User: An exposed leucine on a strand of a bacterial acyltransferase lies beneath the first helix of a 74-residue minibinder.

The target sequence, possibly a single domain, is: MSFAKGIDIRSPHLVEIGHHVSFGKNFTCEVDVRIGNHVLVSSNVSFIGKDHPFEDPSTTVYEAARLDNSFVEVGSDVLIGFGSIIVGSVRVGDGCIIGAGSVVVQDLPPYTVCAGVPAKPIRPRYRHSSEGELQPESPPERVD

The starting binder is: SALVAMMRLLMLKDQAPMLERKLGITSPKMEKVFAKLDAFDKAGRVTEDEYDELEDMYEEAEAEMMAMYFAGNQ

Structure prediction before any mutation:
Amino acid sequence: MSFAKGIDIRSPHLVEIGHHVSFGKNFTCEVDVRIGNHVLVSSNVSFIGKDHPFEDPSTTVYEAARLDNSFVEVGSDVLIGFGSIIVGSVRVGDGCIIGAGSVVVQDLPPYTVCAGVPAKPIRPRYRHSSEGELQPESPPERVD
Amino acid sequence: SALVAMMRLLMLKDQAPMLERKLGITSPKMEKVFAKLDAFDKAGRVTEDEYDELEDMYEEAEAEMMAMYFAGNQ
Repeated sequence: MSFAKGIDIRSPHLVEIGHHVSFGKNFTCEVDVRIGNHVLVSSNVSFIGKDHPFEDPSTTVYEAARLDNSFVEVGSDVLIGFGSIIVGSVRVGDGCIIGAGSVVVQDLPPYTVCAGVPAKPIRPRYRHSSEGELQPESPPERVD
Repeated sequence: SALVAMMRLLMLKDQAPMLERKLGITSPKMEKVFAKLDAFDKAGRVTEDEYDELEDMYEEAEAEMMAMYFAGNQ
């Protein structure tokens, strides 16, 4: 009878990490993850799932285990600022700059500067000049 | 150990340029970090205490750069 096994504790089934990805100290990841290329994950960053809403007293370990299908998807050319927490399931678009100490609980559009608790888009990563000109992205440095 | 410190140094050598590239800026504190990185790289060794000091310098430099980036892009 499977009722005694109502808790479904799963290890992540998918970890895909591209090229030129760097992790600072104390990185933790409890969810399925995909990370593109040229990504800097700074120190003390955590990827977690929605498994225990601490403000919902009706939530049990059994119910939380059923929610641990969360994932975090990070595009390419992303900076995740130090001390940030990413609460899956979310997709961080290509080219995002996430400010230090941010809590990401929603998808972030590409090439956007984001920050806060909760993290929100602040502005485009490339600013407009008084002439409407965008500052181009620098090419990634390649040594291999 | 010295081996662990050297491996951490090599990781920092990758991280620091990536940070500058992502933000498109640098800072005086980050310039000091690069100078120390270069010195340790040329020496071919680093102690745990020396690396810990460099790591503190990097964290301060990173905080300075993030503050500059978020305040100065208006």

How do they meet?

Expert: Every structure and every verdict on binding here comes from computation, not experiment. That leucine, target Leu40, touches Gln15, Met18 and Leu19 of binder helix 1. Nearby, binder Lys22 pairs with target Asp77, and binder Leu23 rests on target Leu79. Helix 3 offers glutamates to target Lys25 and Ser42, then lays Met66, Tyr69 and Phe70 over a nonpolar patch around target Ile97, Gly99 and Val113.

User: What does Y69L do in helix 3?

Expert: Predicted binding is much weaker. Leucine keeps the tyrosine's contact with target Val113 and its backbone hydrogen bond to Arg123, but both it and binder Phe70 lose target Ile97. The ring probably gives coverage that leucine cannot.

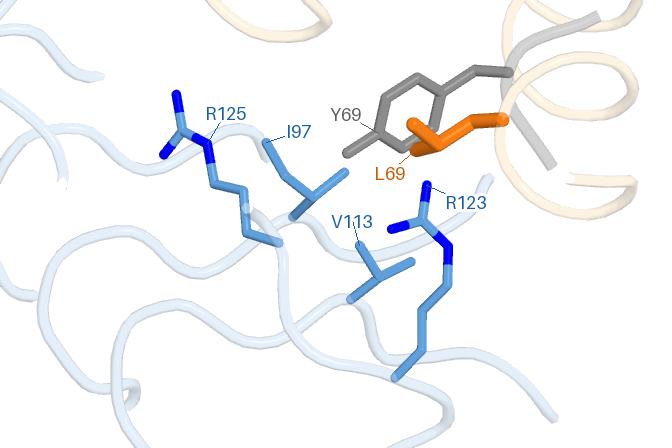
Y69L beside target Ile97, Val113 and Arg123, with the old side chain gray, the new one orange and target residues blue. Each close-up shows one of several predicted models, with close polar atoms joined by dashes; the description keeps to bonds found in a majority of the models.

User: And M18F+E62D?

Expert: This mutant scores far below the parent. In the parent, Met18 lies against target Ser22, Val39 and Leu40, and Glu62 hydrogen-bonds to target Ser42. The mutant cannot be placed reliably, so crowding by the ring and aspartate's shorter reach are only possibilities.

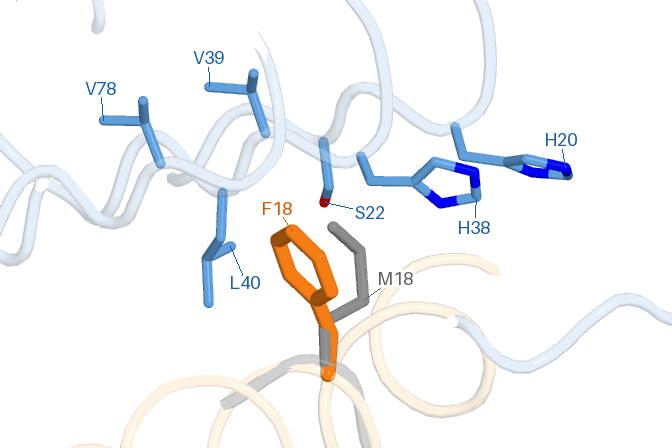
M18F laid onto the parent's pose, near target Ser22, Val39 and Leu40.

User: How about R21N+G72L?

Expert: Predicted binding is essentially unchanged, and the parent stays. Binder Arg21 and Gly72 only graze target Pro140 and Arg127, respectively, and their replacements make no lasting contact, so there is apparently little to lose.

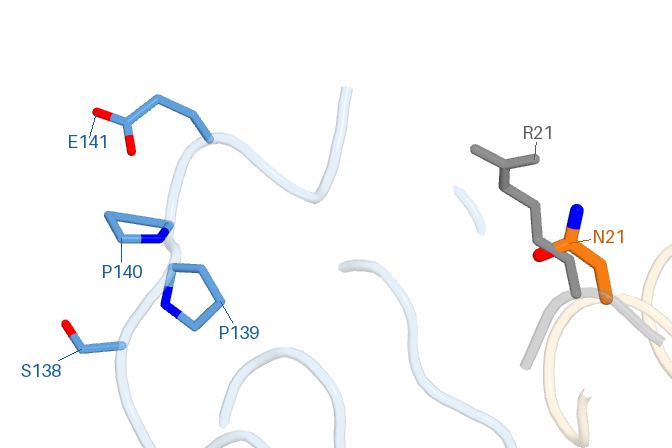
R21N near target Pro139, Pro140 and Glu141.

User: What happens with L3A+Q15R, both in helix 1?

Expert: The predicted effect is positive, and this becomes the parent. Gln15 simply leans on target Leu40. Arginine keeps that contact and adds hydrogen bonds to the backbone of target Ser22 and Val41 and to the Ser22 side chain. Its long reach and multiple donors suit exposed backbone carbonyls. Binder position 3 stays off the interface, so Arg15 is the likelier cause, though this pair cannot separate them.

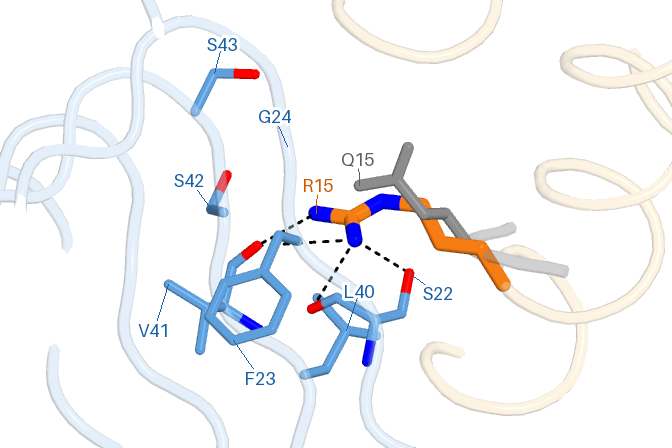
Q15R beside target Ser22, Leu40 and Val41.

User: What about Y69F+F70H?

Expert: The predicted effect is strongly negative. Phe69 retains the tyrosine's contacts, whereas His70 only brushes the surface where Phe70 sits against target Ile97, Gly99, Val113 and Ile122. A smaller, more polar ring plausibly fits this patch poorly, although the two substitutions come together.

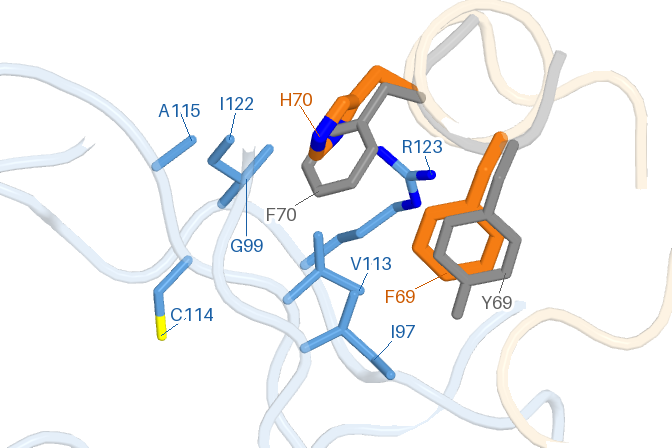
Y69F+F70H near target Ile97, Gly99, Val113 and Ile122.

User: How does L23N fare in helix 1?

Expert: It scores far below the parent. Binder Leu23 touches target Leu79, while the asparagine mutant has no dependable docked arrangement. A polar amide is presumably a poor partner for that hydrocarbon surface.

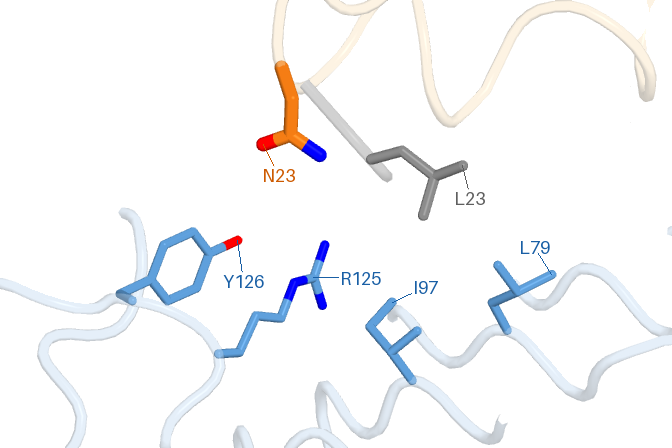
L23N laid onto the parent's pose, near target Leu79 and Ile97.

User: And K22L, one residue earlier?

Expert: Predicted binding is stronger, so the substitution is carried forward. Lysine's salt bridge to target Asp77 and hydrogen bond to the His38 backbone disappear. Leucine nestles against target Leu40, Asp77 and Val78 and keeps the backbone hydrogen bond to Arg125. In these largely nonpolar surroundings, stripping water from a charge may cost more than the salt bridge repays.

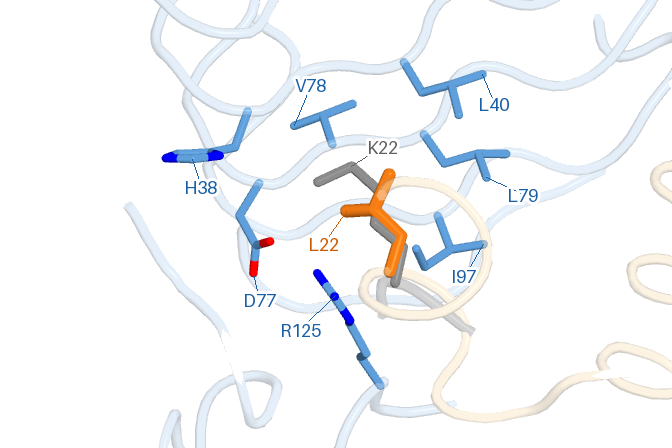
K22L among target Leu40, Asp77, Val78 and Arg125.

User: What comes of M7R+I25L?

Expert: The mutant scores above the parent and replaces it. Neither binder position, 7 in helix 1 or 25 in a loop, holds a target contact before or after. Binder Glu55 gains a salt bridge to target Lys25, but direct contacts do not explain the result.

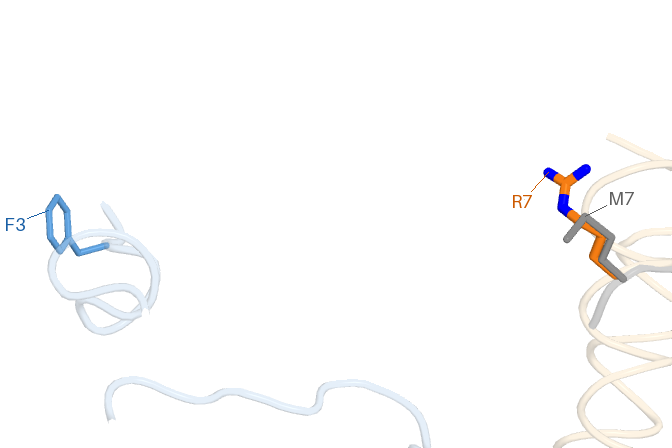
M7R with target Phe3.

User: What does E55L+E62K do in helix 3?

Expert: Predicted binding is far weaker. Leucine cannot reproduce Glu55's salt bridge to target Lys25, and lysine reverses the charge facing target Ser42. Helix 3 may need its acidity here, but the mutant's placement is too uncertain to tell.

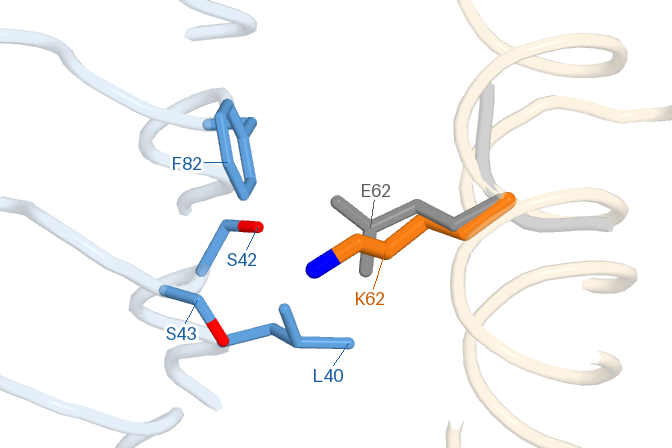
E62K laid onto the parent's pose, near target Ser42, Ser43 and Phe82.

User: And L23F?

Expert: The predicted effect is negative. Phenylalanine touches target Leu79 just as leucine does, but binder Met66 loses its own contact with Leu79. The bulkier ring may disturb how the two helices share that residue.

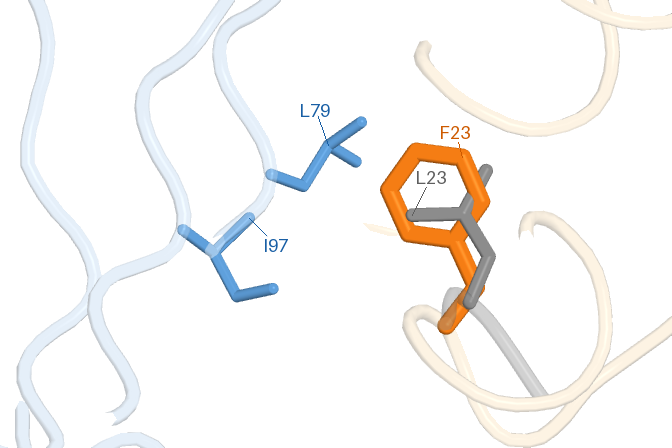
L23F beside target Leu79 and Ile97.

User: How does L19Y+M66N compare?

Expert: It scores far below the parent. Tyr19 keeps target Leu40 and adds Leu79, while binder Met18 loses target Ser22. Asn66 trades methionine's contacts with target Leu79 and Gly99 for a hydrogen bond to the Ala100 backbone. Added bulk in helix 1, lost nonpolar cover in helix 3, or both could be responsible.

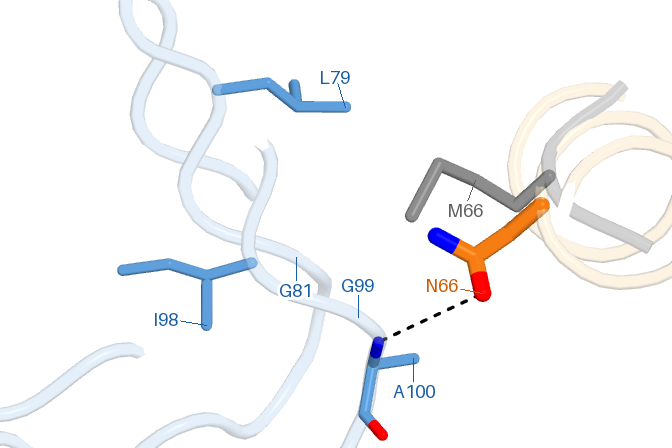
M66N near target Leu79, Gly99 and Ala100.

User: What about M18V+N73S?

Expert: Predicted binding is weaker. Met18 spans target Ser22, His38, Val39 and Leu40, but valine reaches only His38. In the binder's tail, Ser73 turns a glancing contact with target Arg123 into a hydrogen bond, which seemingly does not offset the lost coverage.

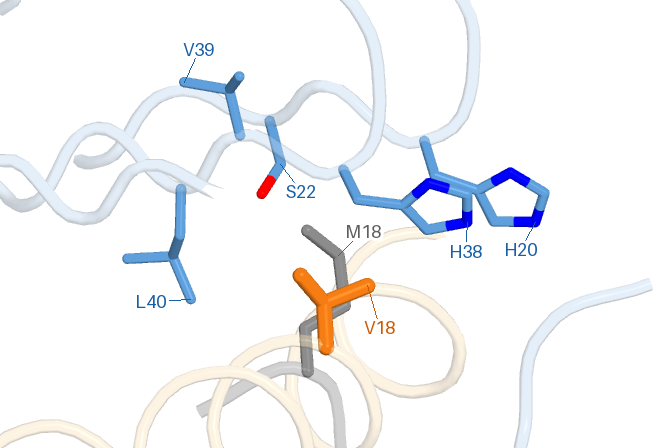
M18V near target Ser22, His38, Val39 and Leu40.

User: And Y69M?

Expert: This one scores below the parent. Methionine makes a backbone hydrogen bond to target Arg123 but gives up Ile97 and Val113, and binder Phe70 also slips off target Ile97. As with leucine, being hydrophobic appears insufficient without the ring.

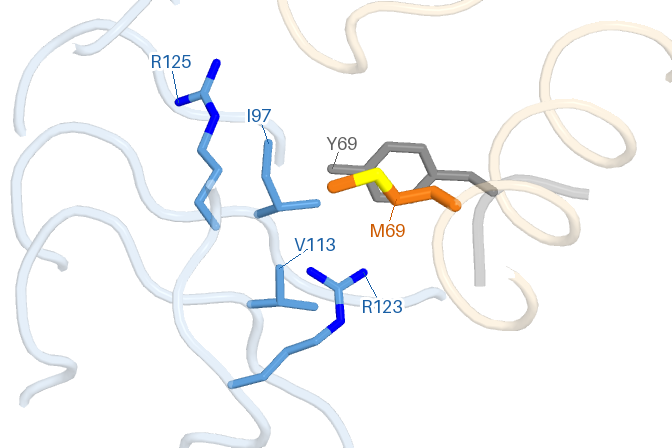
Y69M beside target Ile97, Val113 and Arg123.

User: What is the effect of L19W?

Expert: The predicted effect is negative. Tryptophan keeps leucine's contact with target Leu40 and adds Leu79, while binder Leu23 gains target Ile97. The contacts do not explain the decline, though a large ring may fit awkwardly here.

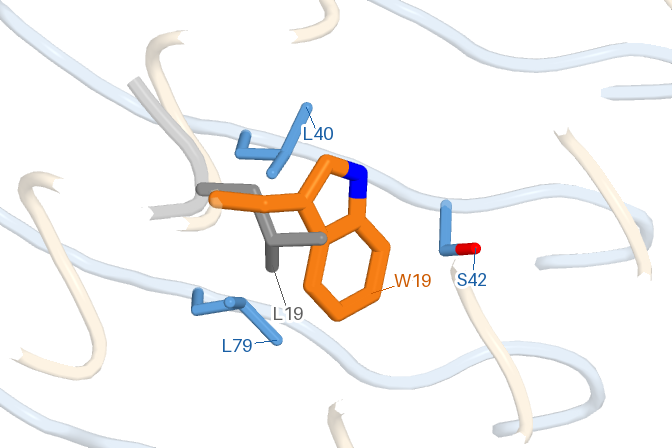
L19W near target Leu40, Ser42 and Leu79.

User: How about L22I+E55W?

Expert: It scores about level with the parent, which is retained. Ile22 keeps target Leu79 but exchanges Leu40, Asp77 and Val78 for Ile97. Trp55 lies against target Gly24 and Lys25, and the salt bridges from binder Glu55 and Glu59 are gone. New nonpolar contacts may balance the losses, or one substitution may mask the other.

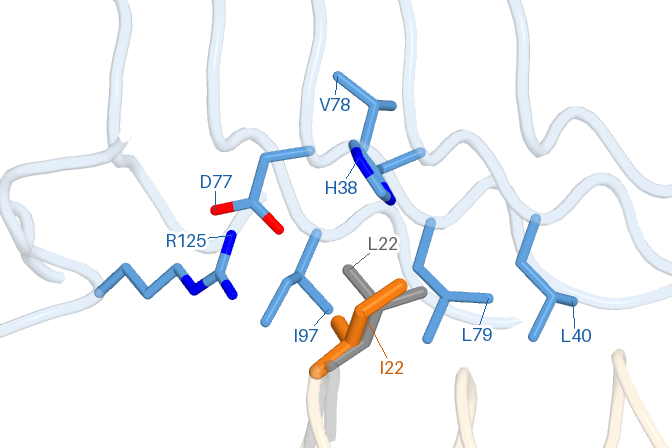
L22I among target Leu40, Val78, Leu79 and Ile97.

User: What does R15I do?

Expert: Predicted binding is much weaker. Isoleucine still touches target Leu40, but its side chain cannot hydrogen-bond to Ser22 or Val41. This single substitution supports the inference that arginine's polar tip matters.

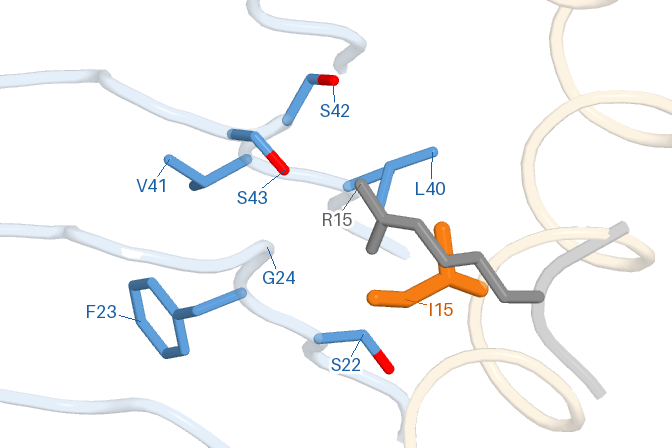
R15I beside target Ser22, Leu40 and Val41.

User: And E62S?

Expert: The mutant scores below the parent. Glutamate's hydrogen bond to target Ser42 vanishes, and serine seems too short to hold any contact. Binder Glu59 also loses its salt bridge to target Lys25.

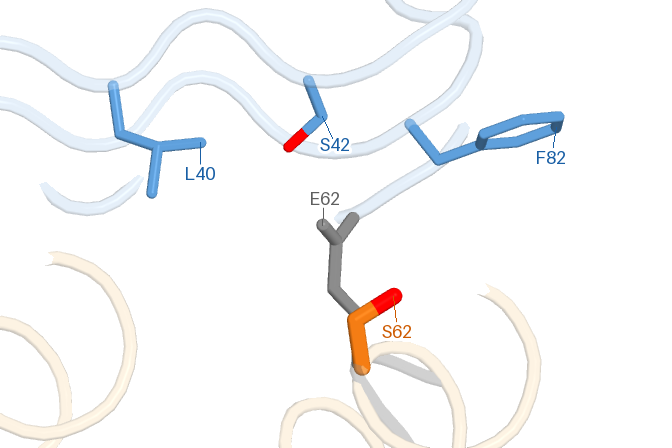
E62S near target Ser42 and Phe82.

User: What happens with E62R+N73S?

Expert: The predicted effect is strongly negative. Arg62 rests against target Phe82 instead of bonding to Ser42, and binder Glu59 again loses target Lys25. Ser73 sits more firmly against target Arg123 than asparagine does. Charge reversal is a plausible cause, though it is not isolated.

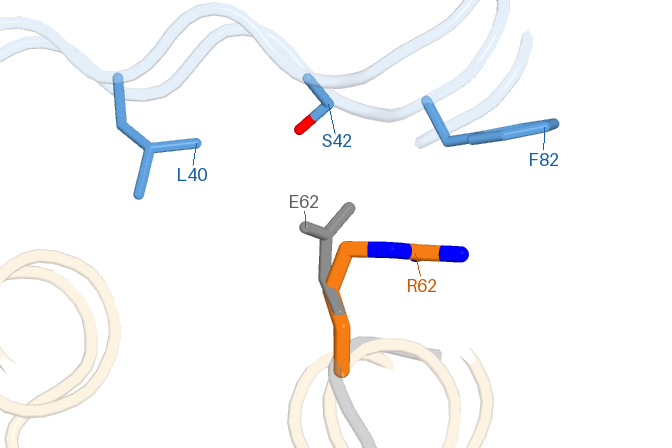
E62R near target Leu40, Ser42 and Phe82.

User: Which design comes out best overall?

Expert: The one carrying L3A+M7R+Q15R+K22L+I25L, which scores far above the start and has a confidently predicted interface.

Its sequence is: SAAVAMRRLLMLKDRAPMLERLLGLTSPKMEKVFAKLDAFDKAGRVTEDEYDELEDMYEEAEAEMMAMYFAGNQ

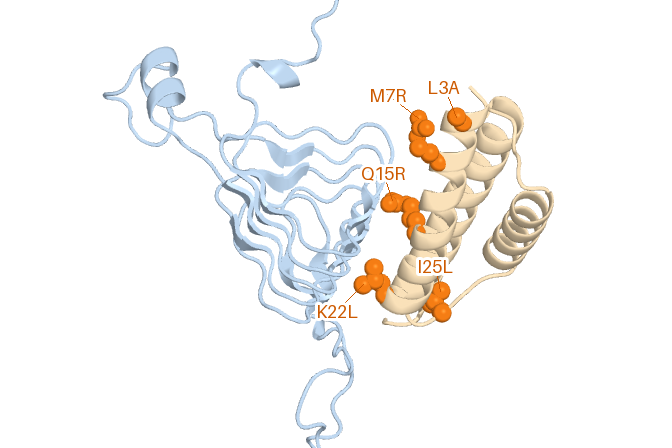
The whole final complex, with the target pale blue, the binder pale orange and side chains that differ from the start as orange spheres.

User: So what does this target want from a binder?

Expert: On helix 1, the predictions favor arginine at 15, hydrogen-bonding to target Ser22 and Val41, followed by medium-sized nonpolar side chains around target Leu40 and Leu79. That means a long, flexible methionine at 18 and leucines at 19, 22 and 23. At 22, leucine is preferred even over a salt-bridging lysine.

On helix 3, they favor glutamate at 62 to reach target Ser42, and an aromatic ring at 69 over target Ile97 and Val113. Binder Met66 and Phe70 also look worth keeping, though that evidence comes from paired substitutions. Binder Glu55 and Glu59 complement target Lys25, but one mutant loses both bridges at no net predicted cost.

The predictions argue against large rings at binder positions 19 and 23, polar replacements facing the nonpolar patches, aliphatic side chains at 15 or 69, and a shortened or positively charged residue at 62.